A phenylalanine sat on a helix of our target, a Xanthomonas lipoprotein, with an asparagine next door and a lysine one turn away. Against it lay a 70-residue, three-helix minibinder.

The target's sequence was: MSNLSLRTCLPLALVSVLSACNGAGTASTSAPRPEAEHFNLADLQQLGCTVAATPKRNVSKIPLMGEVDGYGVTSTTACATQLVSLLQPIKYEDAVWEGARTAAGNFAKKQGFERESFEGQLGEYSEIEVFSRSGKPVGFEYSVQAKGQLHSVIVVSDSIAPDAAFEAVLKKKL

The binder started as: MRVREKVREYRELVRRIGDPEIVRKAYALLEGIMRAVPVPLTLGLSAEEAAELLEENIEEAIEELRRRLR

Predicted complex (target, then binder):
């Protein structure tokens, strides 16, 4: 049984995995971005999902990806068990989007998830990866390219969806 | 770890490419693969399981480069 979602902030786990890849990924000394720039707990509350948890923050410098500012929440609350918001001062090329899309598909296949990809409505470009299992929602990733920033939001929930209401809240963070 | 070895192998293959546009795209593809790692961790995979997934994705990219370089 995996307890990762209950014990560690997701951005911290990300740093550990990517550090092993290049031997150079390190925690950054940069100050974290204001919480308001992230899709955060107050934003979930606007969608009707109140989560009582302490968010975790991490800023990491990762080779080839630059600085990644992370905001993570893990919860036992039924409306959302995880929220991750990542901010990177980067613009993805088509090949980066392709690599990410391919990896998400391989993850879904290996784990027995159904996966659908959609172009989102926000920013200069956005993509949504929606995951389900046996026809039931599991979660999604909404990634938005805007103003030299990539903002990726991952929500594990069977009731929060990347719909117009979610987009209206996320748009305020761009 | 095997992810580090796979990244090194990928980079060695990329160095054999002469076309700078293809080189740029190859590095961008690797970045995209690495950027996808938060999803498995968020959906409950351990860090070790996420690293295995990353290894598999990089290996697929390596095989594609090998086909191109033949």

Every structure here, and every gain, loss or tie, was a computational estimate rather than a measurement.

That phenylalanine was the target's Phe107. The binder's second helix met it with Val39, Pro40 and Leu43, and the third added Leu53, while Glu56 and Asn57 reached the target's Lys110 and Asn106, respectively. Each round made swaps in the best design so far.

Round one was R35E+L43A+A47L, and with it the binder was predicted to hold the target less avidly. On the second helix, Arg35 had hydrogen-bonded to the target's Tyr92 and Ser152, and Leu43 had nestled among its Phe107, Phe113 and Phe131. Reversing a charge or trimming a hydrophobic side chain could each have hurt, but the variant had no reliable placement to examine.

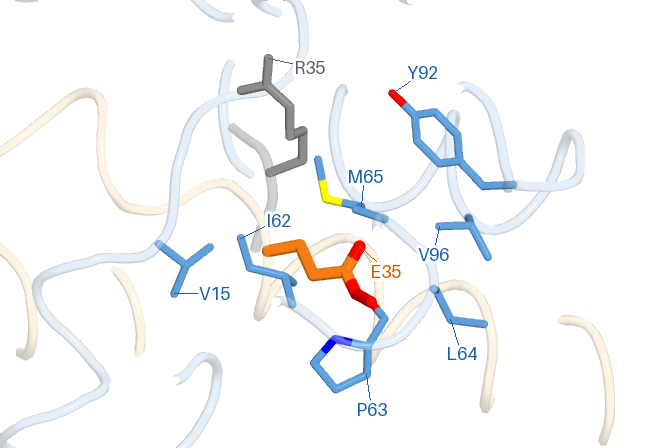
R35E is shown near the target's Met65, Tyr92 and Val96, with the old side chain gray, the new one orange and target residues blue. Each close-up shows one of several predicted models, with close polar atoms joined by dashes; a bond that most other predictions lack is treated as absent in the text.

E31M+E56Q+N57L was worth a look because it left predicted binding about where it was. Glu31 had rested against the target's Met65 and Val96, whereas methionine only grazed Leu64 and Met65. On the third helix, the salt bridge to the target's Lys110 and a hydrogen bond to Asn106 disappeared, and the binder shifted. Those losses did not explain a tie, and the starting design stayed.

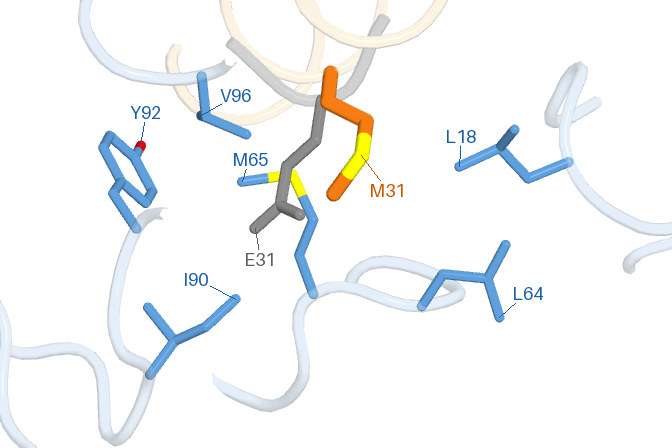
E31M is shown with the target's Leu64, Met65 and Val96.

Next came V7M+G32F+N57Y, and computed affinity worsened. Val7 had been peripheral, Gly32 had lain just off the target helix bearing Gly99 and Ala100, and Asn57 had hydrogen-bonded to the target's Asn106. The new rings may have crowded that helix, though no trustworthy complex emerged.

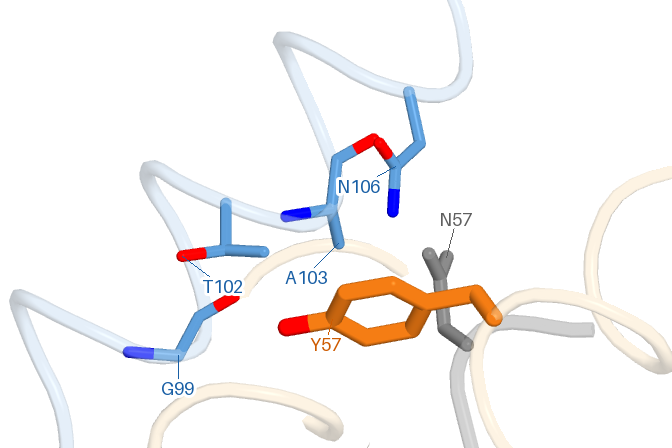
N57Y, laid onto the earlier design's pose, appears beside the target's Thr102, Ala103 and Asn106.

The A28V+P38M+T42Y variant seemed, in the modelling, to bind less strongly than the best design so far. Ala28 had touched the target's Ala95 and Val96, Pro38 its Leu14 and Leu86, and Thr42 its Leu10, Gln82, Ile154 and Val156. Each swap enlarged a second-helix residue already in contact, so overfilling was plausible, but the new arrangement was uncertain.

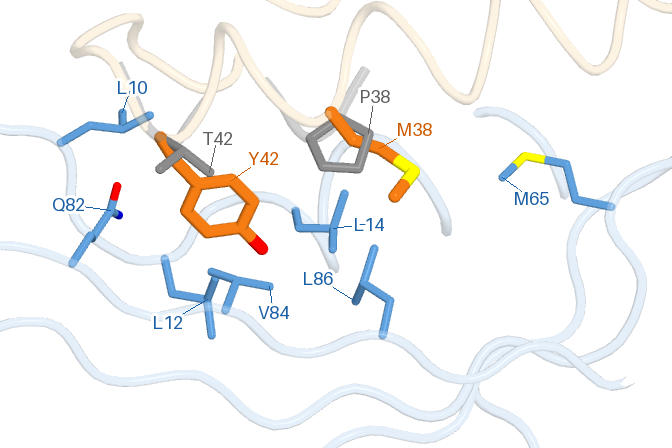
T42Y and P38M are shown among the target's Leu10, Leu14, Gln82 and Leu86.

Relative to the best design so far, R35F weakened the predicted association. Phenylalanine could not offer arginine's hydrogen bonds to the target's Tyr92 and Ser152, and its rigid ring may have fitted badly where a flexible chain had lain. Without a dependable pose, those explanations could not be separated.

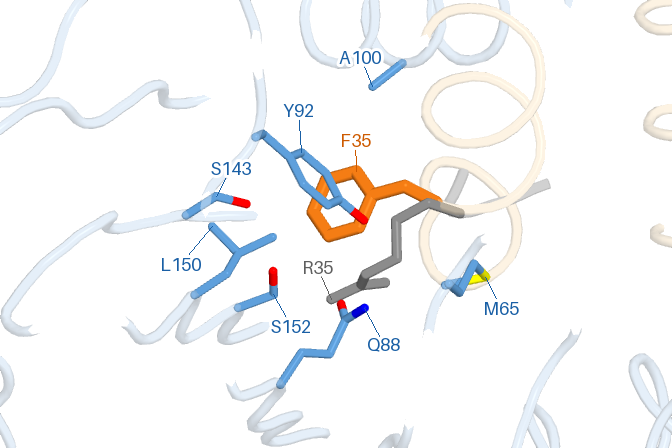
R35F is shown with the target's Gln88, Tyr92 and Ser152.

V39D was likely, by the calculation, detrimental to binding. Val39 had sat against the target's Phe107, Phe131 and Glu141. The variant could not be placed with confidence, but a carboxylate there would presumably have shed water only to face aromatic rings and another negative charge.

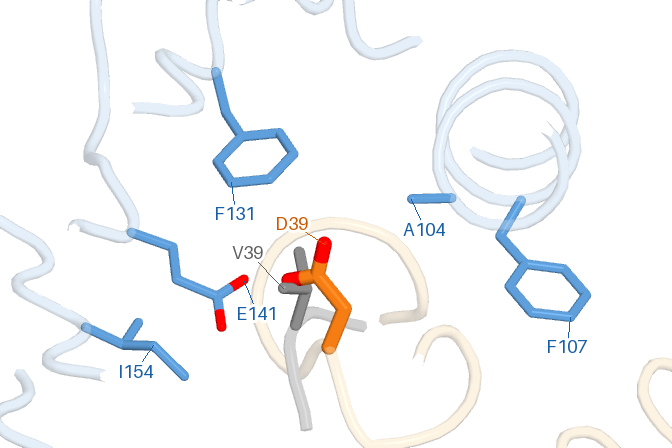
V39D appears among the target's Phe107, Phe131 and Glu141.

With V3R+R11H+L43V, the binder was expected to bind less avidly. On the first helix, Val3 had touched the target's Cys21, while Arg11 had made only glancing contact. Shortening Leu43 may have withdrawn it from the target's phenylalanine cluster, as in round one, though the swaps came together and the complex was unresolved.

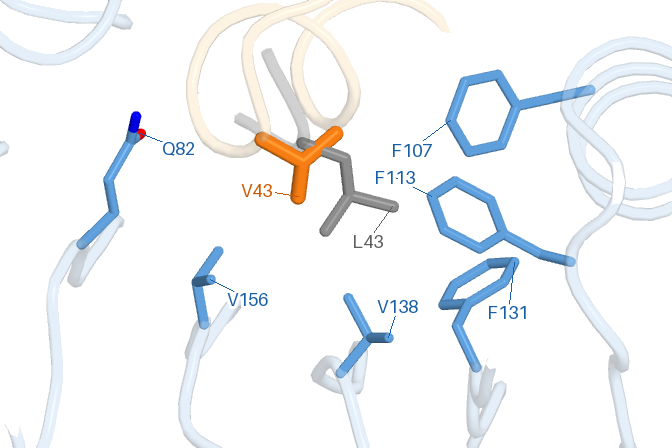
L43V, laid onto the earlier design's pose, is shown with the target's Phe107, Phe113 and Phe131.

R24Y+G32F+V39F deserved a look because it impaired modelled binding. It removed the charge that had paired Arg24 with the target's Glu93, put a ring at position 32 again, and enlarged Val39 beside the target's Phe107. Any of these could have been responsible, and no convincing pose helped to decide.

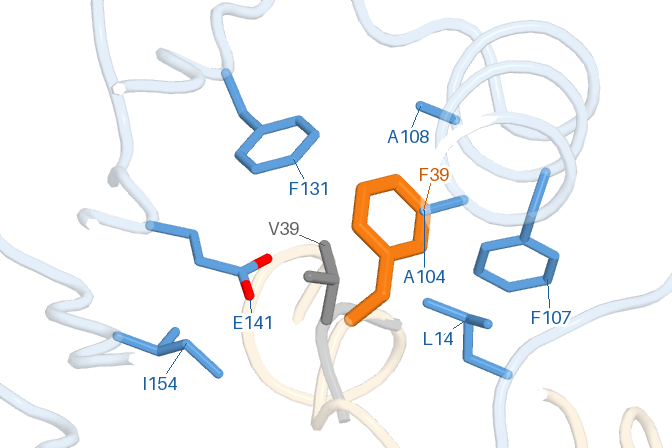
V39F is shown near the target's Ala104, Phe107 and Phe131.

Round nine brought K25E+E31K+R35N, and predicted affinity fell. Charges were reversed at Lys25, near the target's Ala95, and at Glu31, against its Met65 and Val96, while position 35 lost reach toward the target's Ser152. The geometry was uncertain, so no single swap took the blame. The starting design still stood.

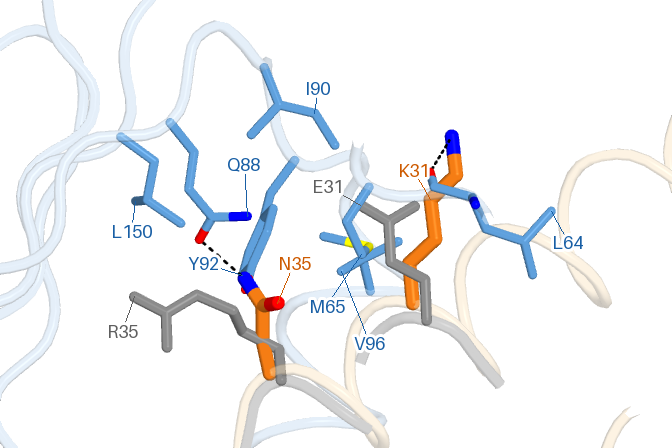
R35N and E31K appear with the target's Met65, Gln88, Tyr92 and Val96.

The N57E variant appeared, in the prediction, to bind far more strongly than the best design so far. Glutamate kept the hydrogen bond to the target's Asn106, lay against Asn106 and Phe107, and formed a salt bridge with Lys110. Its extra length and negative charge probably suited that helix face. The binder also shifted, bringing Arg35 onto the target's Trp97 and Ala100 and breaking Arg24's bridge to Glu93. This swap was carried forward.

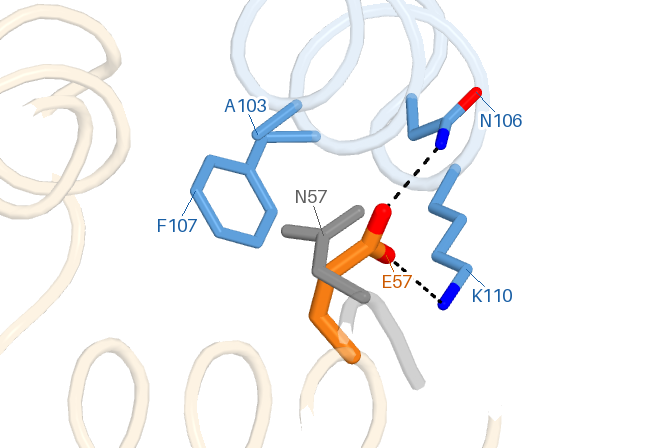
N57E is shown beside the target's Asn106, Phe107 and Lys110.

Against that new best, R35W+A36G+V37S greatly weakened the computed association. Arg35 had by now been pairing with the target's Glu141 and hydrogen-bonding to its Ser143 and Ser152. Ala36 had touched the target's Ala100 and Phe107, and Val37 its Leu14. No credible pose remained; tryptophan may have been too bulky, and glycine and serine may have cost both packing and helix stability.

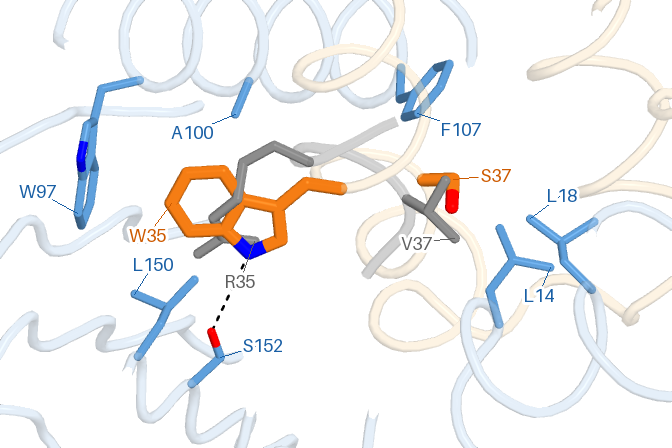
R35W and V37S are shown with the target's Leu14, Trp97, Ala100 and Ser152.

M1V+A50F+L53V was predicted to be highly detrimental to binding. Met1 had made no lasting contact, which pointed toward the third helix, where Ala50 had met the target's Val17 and Leu53 its Phe107, Lys110 and Gln111. Too much bulk at 50 or too little reach at 53 was possible, but the variant's placement was unreliable.

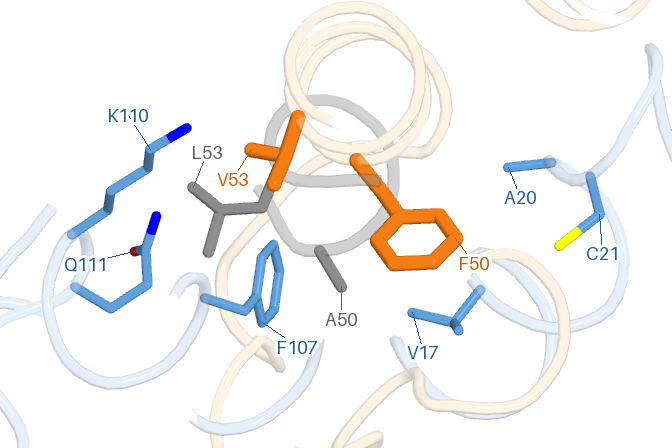
A50F and L53V appear near the target's Val17, Phe107, Lys110 and Gln111.

With G32Y, the binder was modelled as binding far less avidly. Glycine had only skimmed the target, whereas tyrosine pressed against its Leu12, Tyr92, Gly99, Ala100 and Ala103. But the binder moved, and its Val3, Leu30 and Glu31 lost contacts with the target's Cys21, Leu64 and Tyr92, respectively. The ring seemed to act as a wedge where glycine had let two helices lie close, so more local contact did not mean a better design.

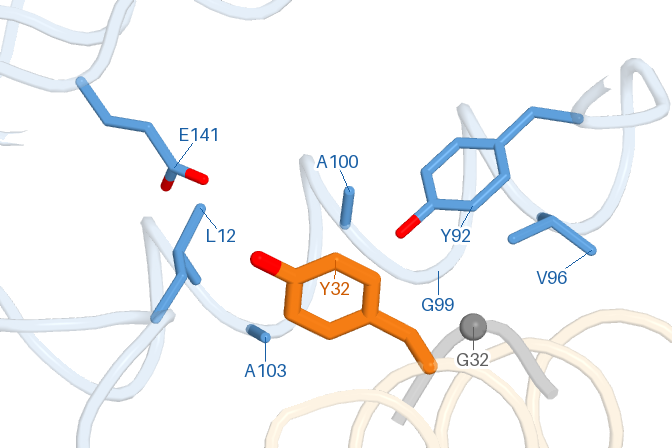
G32Y is shown among the target's Tyr92, Gly99, Ala100 and Ala103.

R2K+R35L+L43F merited a look because it improved predicted binding. Phe43 kept leucine's contacts with the target's Phe113 and Phe131 and reached the strand residues Val138, Gly139, Ile154 and Val156. Leu35 gave up arginine's salt bridge and hydrogen bonds but still touched the target's Tyr92 and Ala100, and Lys2 had no stable partner. Fuller hydrophobic packing at 43 was an attractive explanation, although the pose shifted and that swap was never isolated. All three were kept.

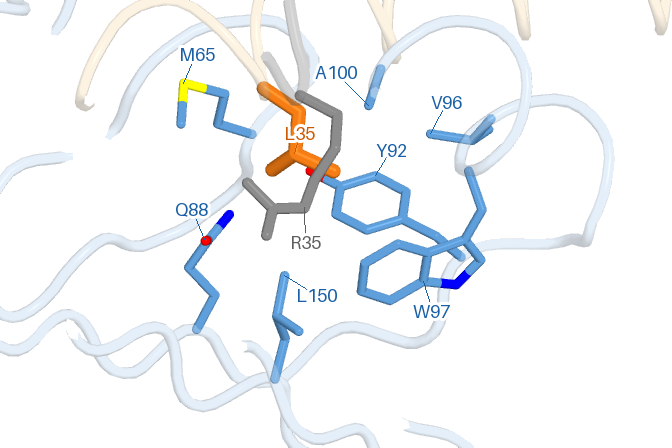
R35L is shown with the target's Tyr92, Trp97 and Ala100.

Then came K2F+L35M+E57M, and computed affinity dropped sharply. Position 2 still made no steady contact, and Met35 traded the target's Tyr92 and Ala100 for Met65 as the binder shifted. Met57 stayed against the target's Ala103 and Asn106 but lost the hydrogen bond and the contact with Phe107. That was consistent with glutamate's value there, without clearing the other swaps.

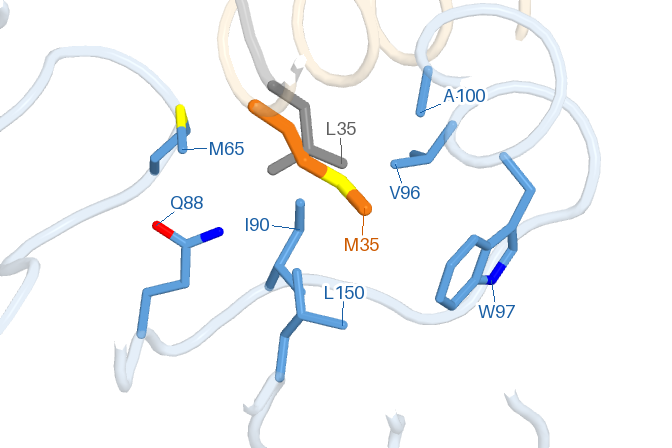
L35M appears near the target's Met65, Gln88 and Ala100.

The A28G+L29F+L35N variant seemed, by prediction, to bind more strongly than the best design so far. Gly28 eased off the target's Ala95 and Val96, while Phe29 lay across its Glu98, Gly99 and Thr102, where leucine had only brushed Gly99. Asn35 touched the target's Met65 and Tyr92 and hydrogen-bonded to Gln88 and Tyr92, as leucine's side chain could not. Asparagine had also been part of round nine's loss, so its surroundings probably mattered. The swaps shared the credit and were kept.

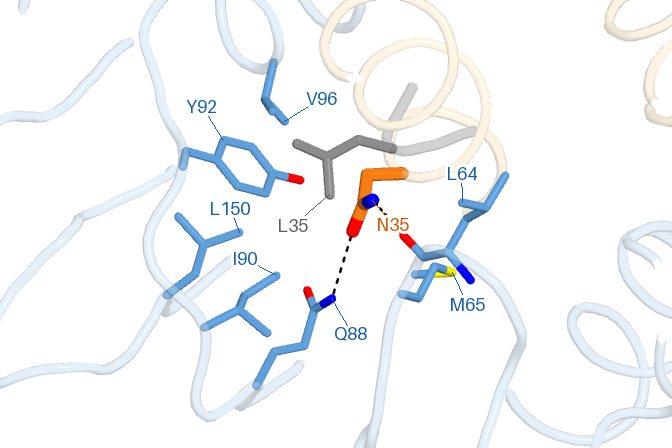
L35N is shown with the target's Met65, Gln88 and Tyr92.

That gave the best design overall, R2K+A28G+L29F+R35N+L43F+N57E relative to the start. It was predicted to bind far better than the starting design, through a confidently modelled interface.

Its sequence was: MKVREKVREYRELVRRIGDPEIVRKAYGFLEGIMNAVPVPLTFGLSAEEAAELLEEEIEEAIEELRRRLR

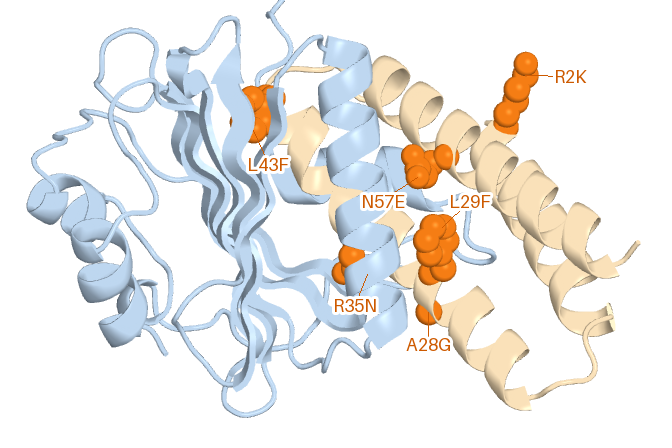
The whole final complex is shown with the target pale blue, the binder pale orange and the side chains that differ from the start as orange spheres.

So what did this target want? The predictions favored a hydrophobic stretch on the binder's second helix, with compact Val39 against the target's Phe107 and Phe131, and a large aromatic residue at 43 reaching the strands. On the third helix they favored glutamate at 57, hydrogen-bonded to the target's Asn106, the only gain traced to a single swap. Nearby, Leu53 covered the target's Phe107, and in the final complex it was Glu56 that paired with Lys110. Phenylalanine at 29, glycine at 28 and a small hydrogen-bonding asparagine at 35 were favored as a set.

The predictions argued most directly against a ring at binder positions 32 or 35 and a negative charge at 39. Less certainly, since those swaps came in groups, they discouraged shortening 43 or 53 and enlarging 38, 39, 42 or 50.